The target was a SAM-dependent methyltransferase from Pseudomonadota.

Target sequence: MKPGFSYSCLNTHAVAYGRFTQPFINELATFLSGKRVLEICAGNGYFAALLSEQGVSITPTSLFSGHDGHGERMYCPVEELDAEMAVDLHGDAHDVLLCSWPTTNNAMVRAATKWGADRDIVFIGEFTDYTKGHLGGCATDDFFANIDVISDFSSYEARLIERAIVVRWRDAAHTN

Starting minibinder: MSKEGREKKKQNLRPQRFPLLIAYDDVDMAIDEVDNAPDSELSEEEREEKRSKLEKLREEIKQIGVGLQ

The predicted pose of the binder on its target:
Amino acid sequence: MKPGFSYSCLNTHAVAYGRFTQPFINELATFLSGKRVLEICAGNGYFAALLSEQGVSITPTSLFSGHDGHGERMYCPVEELDAEMAVDLHGDAHDVLLCSWPTTNNAMVRAATKWGADRDIVFIGEFTDYTKGHLGGCATDDFFANIDVISDFSSYEARLIERAIVVRWRDAAHTN
Amino acid sequence: MSKEGREKKKQNLRPQRFPLLIAYDDVDMAIDEVDNAPDSELSEEEREEKRSKLEKLREEIKQIGVGLQ
Repeated sequence: MKPGFSYSCLNTHAVAYGRFTQPFINELATFLSGKRVLEICAGNGYFAALLSEQGVSITPTSLFSGHDGHGERMYCPVEELDAEMAVDLHGDAHDVLLCSWPTTNNAMVRAATKWGADRDIVFIGEFTDYTKGHLGGCATDDFFANIDVISDFSSYEARLIERAIVVRWRDAAHTN
Repeated sequence: MSKEGREKKKQNLRPQRFPLLIAYDDVDMAIDEVDNAPDSELSEEEREEKRSKLEKLREEIKQIGVGLQ
């Protein structure tokens, strides 16, 4: 069994919130092939390590890396930056913004605003969709109201209401 | 509900869902162990029975988590 939250090592630890299976990692790595990936909210770097093993060029950043409870293992070097600062400092050198389980504050909106409307964002997490009665524990309503969903990663096996999707941020000057 | 009230509800919701995600993953791991147990430990009938019960439990965990608001 390949490493992953649900596969091998997590009963009670928050190594990663996402459910990372080999089929999903393969599909995502294919999508990311040849692209420079900036990851925000990377935590202990587990997701970045999986993608790096597949040859993805990824720069993981997080506000406090290696602190996800007991057994504070870092799976790769993670630069300590909040999400907005990560995009400020590194964004222009990257093609895709990647985030798994952003916090429920406005960090994702601030990062996406600076990232811009011209480049893909990959979001993995609980998607808030009031038409389905789903209230997610990721990001804010403003984030979900200001994105266009481009596609889903079909191999992602949701546990609850999570999605793994490619989105585009809308320009602040953009109108209907 | 106000925008601020909904954001606070999301903050409170997240720690309620995390234990359910862990429980889901624990059941997944148990299913994998049942699937990979040798026939000397589990007969085909025992394997299917255990798998079926675990799959039902996993679905119940999902329904509880989806229903949180």

All structures and effects on binding described here were computationally predicted, not measured in a laboratory.

Trial 1 combined Leu13Phe and Leu21Lys in the binder's first helix and scored far below the starting design. Leu13 had rested against target Leu135, and Leu21 against target Arg159 and Leu160. No reliable binding pose emerged. A lysine beside the target's arginine may have been unfavorable, but the swaps were not separated, and the starting sequence remained the working design.

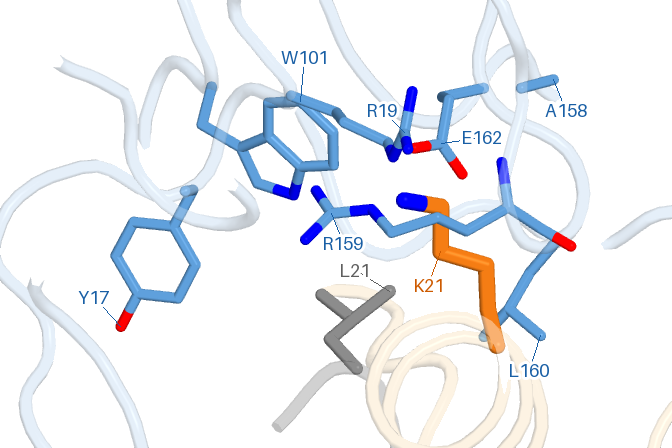
Leu21Lys, overlaid on the earlier pose near target Trp101, Arg159 and Leu160, with the old side chain gray, the new one orange and target residues blue. Only one of the repeated predictions is pictured each time, with dashes for its possible hydrogen bonds; a bond that most other predictions lack is treated as absent in the text.

Trial 2, Phe18Arg with Leu21Met, came out ahead in the prediction. Arg18 preserved the phenylalanine's packing against target Tyr17 and added hydrogen bonds to the backbone of target His13 and Ala16. Met21 kept target Arg159, gave up Leu160 and reached Tyr17 and Trp101. Either swap could have supplied the gain, and both entered the working design.

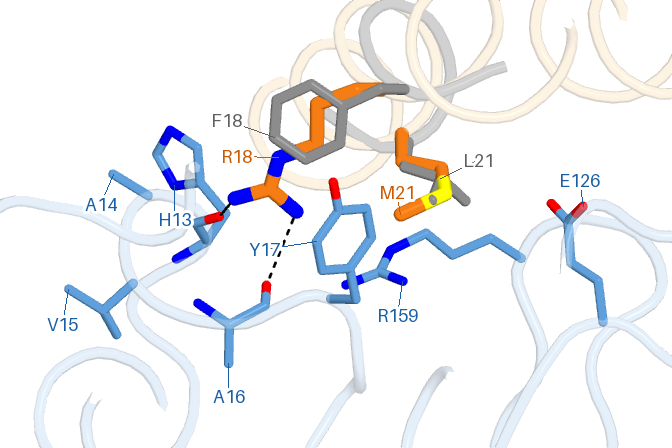
Phe18Arg and Leu21Met with target His13, Ala16, Tyr17, Glu126 and Arg159.

In trial 3, Gln69Arg ranked worse. The binder's terminal glutamine had hydrogen-bonded to the backbone of target Gly133 and Leu135 while lying against His134 and Leu135. Arginine only grazed Gly133, suggesting that the shorter, neutral amide fitted this loop better. Gln69 stayed.

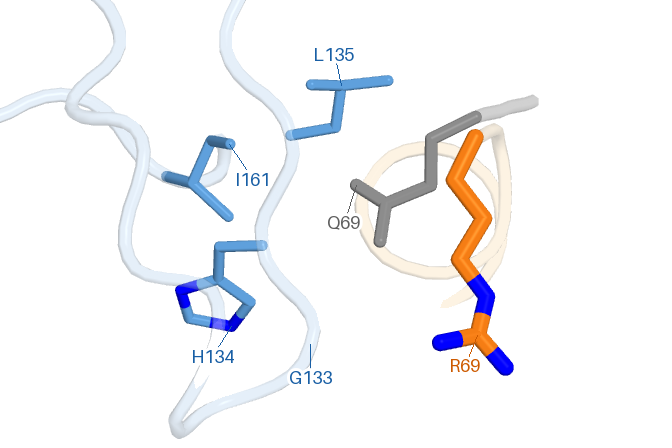
Gln69Arg beside target Gly133, His134 and Leu135.

Trial 4 paired Gly5Ser with Lys62Ser and outperformed the working design in silico. Position 5 had no lasting target contact before or after, although serine generally suits a helix somewhat better than glycine. In the second helix, Lys62 had leaned on target Leu160, whereas Ser62 hydrogen-bonded to the backbone of target Arg159. Removing a positive charge near that arginine may also have helped. Both swaps were kept, their separate contributions unknown.

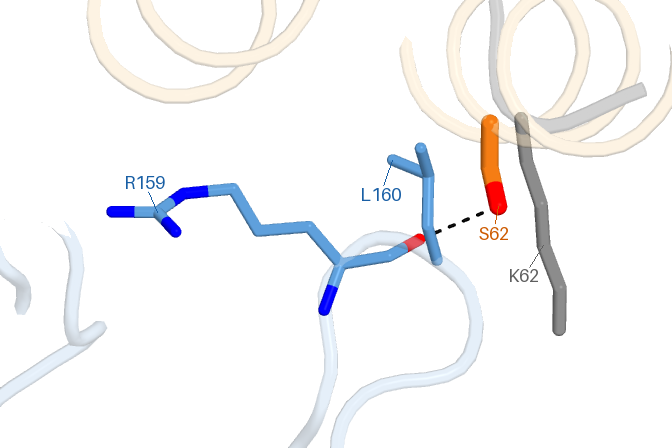
Lys62Ser next to target Arg159 and Leu160.

Arg6Lys, in trial 5, was predicted to be strongly deleterious and was dropped. Arg6 had packed against and hydrogen-bonded to target Tyr130 while forming a salt bridge with Asp141. With lysine, no dependable pose was found. Because the charge was unchanged, the site probably needed arginine's reach and its broad, flat guanidinium group.

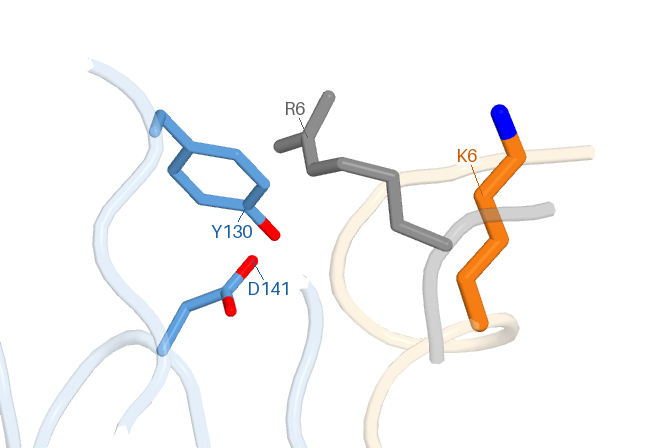
Arg6Lys, overlaid on the earlier pose, with target Tyr130 and Asp141.

Trial 6 introduced Glu7Arg and Asp32Glu, which together ranked far worse and were discarded. Neither original residue had a persistent target contact in the working design, yet the variant could not be placed with confidence. The charge reversal was the more drastic swap, but the contacts did not explain the loss.

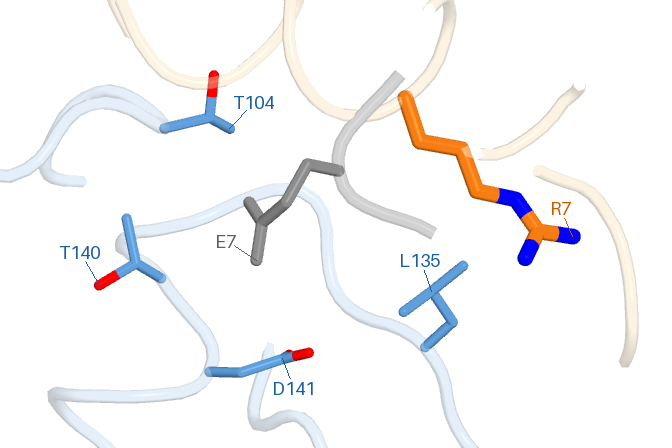
Glu7Arg, overlaid on the earlier pose, near target Thr104, Leu135, Thr140 and Asp141.

Trial 7, Arg18Leu with Arg51Lys, was predicted to be neutral. Leucine lost the arginine's hydrogen bond, then directed at the backbone of target Thr12, but still packed against target Tyr17. Position 51 stayed out of steady contact. Packing thus appeared sufficient at position 18, and the working design was unchanged.

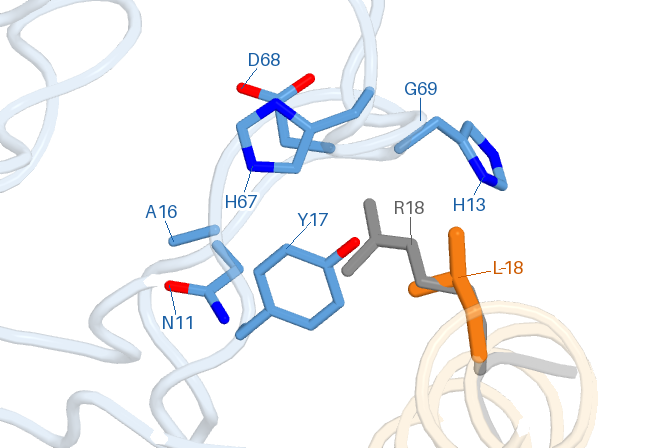
Arg18Leu among target Asn11, His13, Ala16 and Tyr17.

In trial 8, Glu7Ser with Arg18Leu came out far behind in the prediction, lacked a trustworthy pose and was set aside. Since Leu18 had been tolerated in trial 7, suspicion fell on the loss of Glu7, as in trial 6. Its contacts offered no explanation, though it might have stabilized the binder's helix by pairing with nearby Lys3 or Lys10.

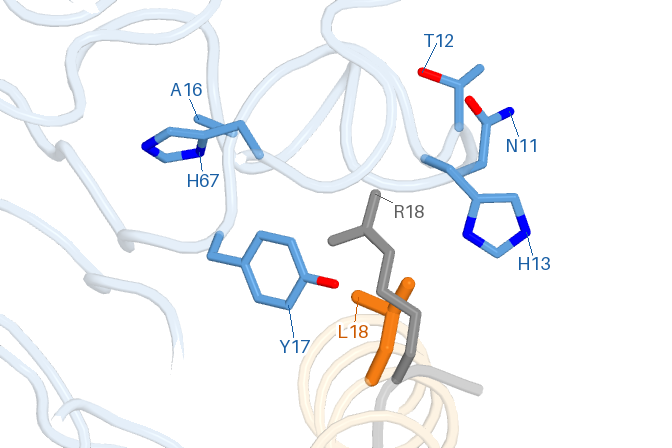
Arg18Leu with target Thr12, His13, Ala16 and Tyr17.

Trial 9 tested Arg17Gln, which scored far below the working design and was not kept. Arg17 had formed a salt bridge with target Glu126, hydrogen-bonded to the backbone of Leu135 and packed against Leu160. Glutamine left the pose uncertain, plausibly because a shorter, uncharged side chain could not link these parts of the target.

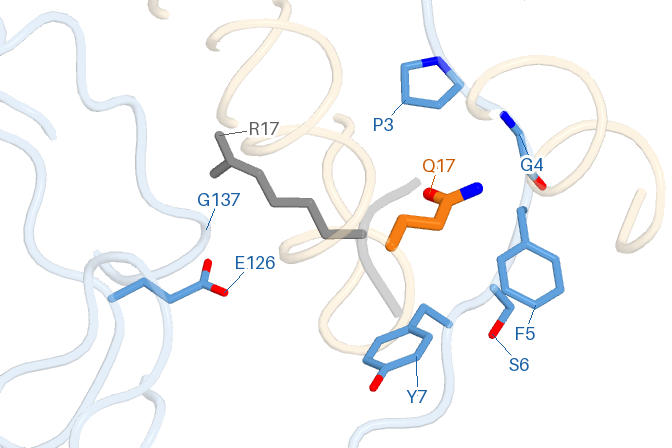
Arg17Gln with target Phe5, Tyr7, Glu126 and Gly137.

Trial 10, Met21Asp with Asp28Leu, underperformed heavily in silico and gave no convincing pose. Met21 had nestled against target Trp101, Glu126 and Arg159, and Asp28 had formed a salt bridge with target Arg19. The swaps put an acid near the target's glutamate and removed the acid facing Arg19. Either could have been costly, and neither was retained.

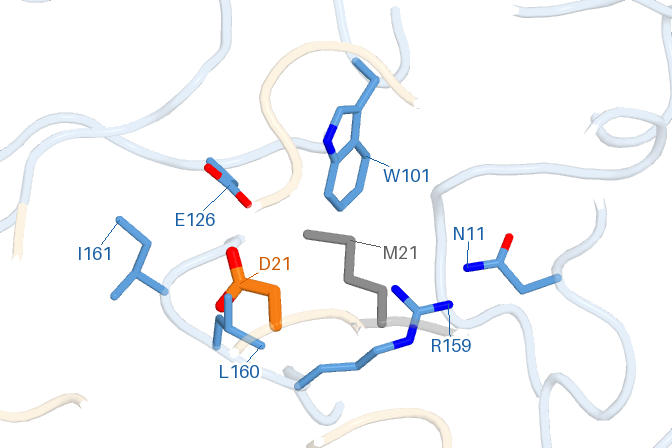
Met21Asp, overlaid on the earlier pose, near target Trp101, Glu126 and Arg159.

In trial 11, Met21Leu ranked better and joined the working design. The restored leucine still packed against target Trp101 and Arg159, but exchanged Glu126 for Leu160, a more natural partner for a branched hydrocarbon side chain. This suggested that the gain in trial 2 had come from Phe18Arg, although the rest of the binder had changed since.

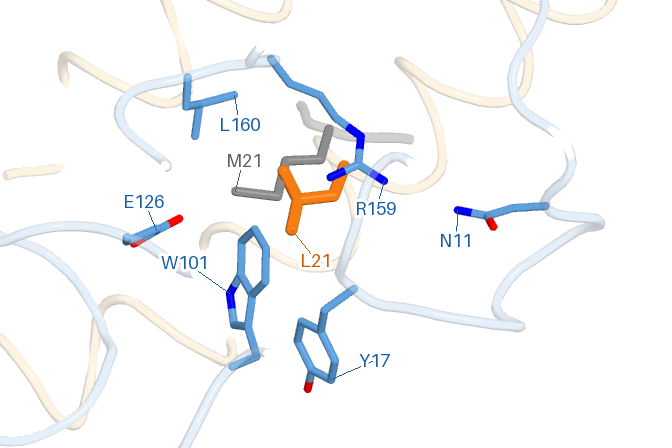
Met21Leu among target Trp101, Glu126, Arg159 and Leu160.

Pro15Lys, in trial 12, was predicted to be beneficial and was carried forward. Neither residue held a steady target contact, but proline lacks the backbone NH that a helix needs, so its removal may have regularized the binding helix. Nearby, binder Lys10 shifted from target Cys138 and Thr140 toward Thr104 and Gly136, regaining a salt bridge with Asp141.

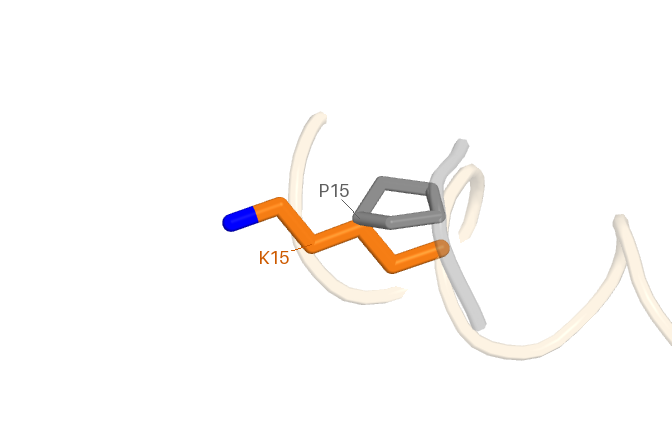
Pro15Lys, with no target residue near enough to be drawn.

Trial 13 combined Leu13Phe with Arg17Asn and ranked far worse. Phe13 extended the leucine's contact with target Leu135 to Gly136 and Ile161. Asn17, however, kept only the packing against target Leu160, losing the Glu126 salt bridge, the Leu135 backbone hydrogen bond and the Ile161 contact. Trial 9 made the missing arginine a likely cause, although Phe13 had also featured in trial 1. Both swaps were dropped.

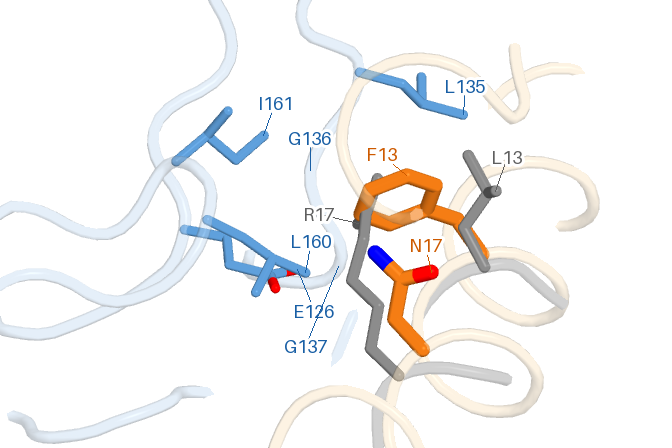
Leu13Phe and Arg17Asn with target Glu126, Leu135, Gly136, Leu160 and Ile161.

In trial 14, Arg6His with Leu13Asn scored far below the working design, which stood. His6 hydrogen-bonded to target Tyr130 and Asp141 but lost the salt bridge and the packing against Leu135. Asn13 replaced its own packing against target Leu135 with a backbone hydrogen bond, and the pose shifted. Polar contacts apparently could not make up for the lost charge pairing and hydrophobic cover.

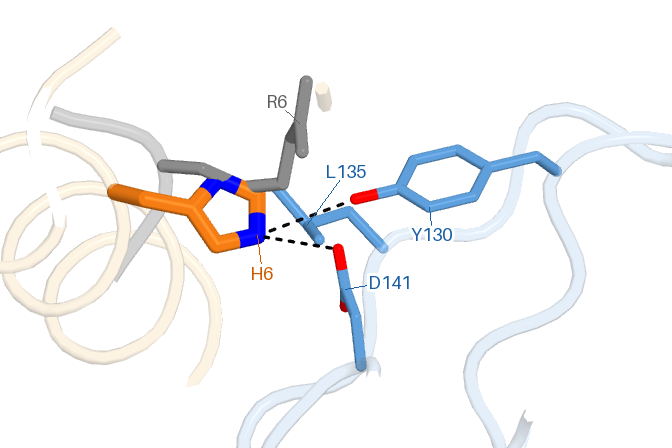
Arg6His with target Tyr130, Leu135 and Asp141.

Trial 15, Arg14Phe with Gly65Ala, came out far behind in the prediction and was rejected. Arg14 had hydrogen-bonded to the backbone of target Trp101, Pro102 and Gly137. Phenylalanine packed against target Tyr17, Trp101 and Glu126 but could donate no such bonds. Ala65 settled against target Leu160, which glycine had only brushed. Losing the arginine seemed the likelier cause, though it was not isolated.

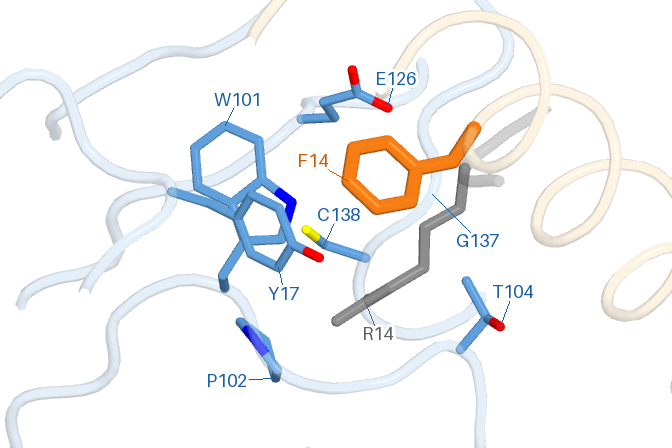
Arg14Phe among target Tyr17, Trp101, Pro102, Glu126 and Gly137.

In trial 16, Asp26Glu ranked level with the working design. Glutamate preserved the hydrogen bond to target His13 but not aspartate's packing against it. Either acid seemed adequate, and Asp26 stayed.

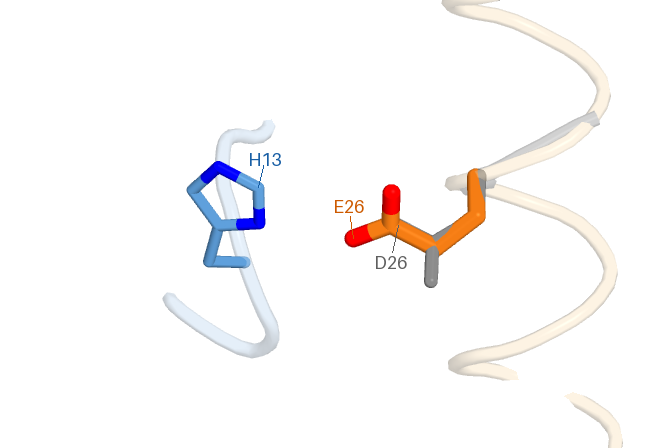
Asp26Glu beside target His13.

The best design came from trial 12 and carried Gly5Ser, Pro15Lys, Phe18Arg and Lys62Ser. It ranked far better than the start, with a confidently predicted interface.

Final minibinder: MSKESREKKKQNLRKQRRPLLIAYDDVDMAIDEVDNAPDSELSEEEREEKRSKLEKLREEISQIGVGLQ

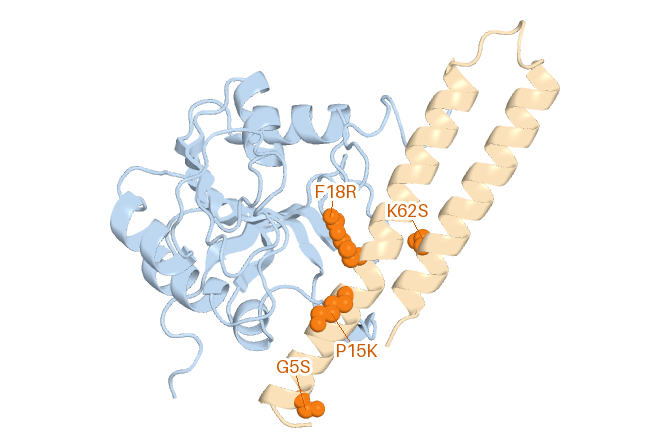
The final complex, with the target pale blue, the binder pale orange and side chains differing from the start as orange spheres.

Against this target, the predictions favored a first helix, free of proline at position 15, that presented arginines to polar sites. Binder Arg6 engaged target Tyr130 and Asp141, Arg14 the backbone of Trp101, Pro102 and Gly137, and Arg17 the side chain of Glu126. Binder Lys10 also paired with target Asp141. Between these sites, the predictions favored leucine at binder position 13 against target Leu135, and at 21 against target Trp101, Arg159 and Leu160. Position 18 accepted arginine or leucine against target Tyr17.

Farther along, binder Asp25 and Asp28 met target Arg159 and Arg19, and either acid at 26 served target His13. Binder Ser62, Val66 and Gln69 completed the favored arrangement, with a small polar group at the target's Arg159 backbone, a hydrophobe against Leu160 and Ile161, and an amide near Gly133.

The predictions argued against replacing Arg6 or Arg17, even with similar residues, and against arginine at 69. On the weaker evidence of paired swaps, they also disfavored losing Glu7, Leu13, Arg14 or Asp28, and placing a charge at position 21.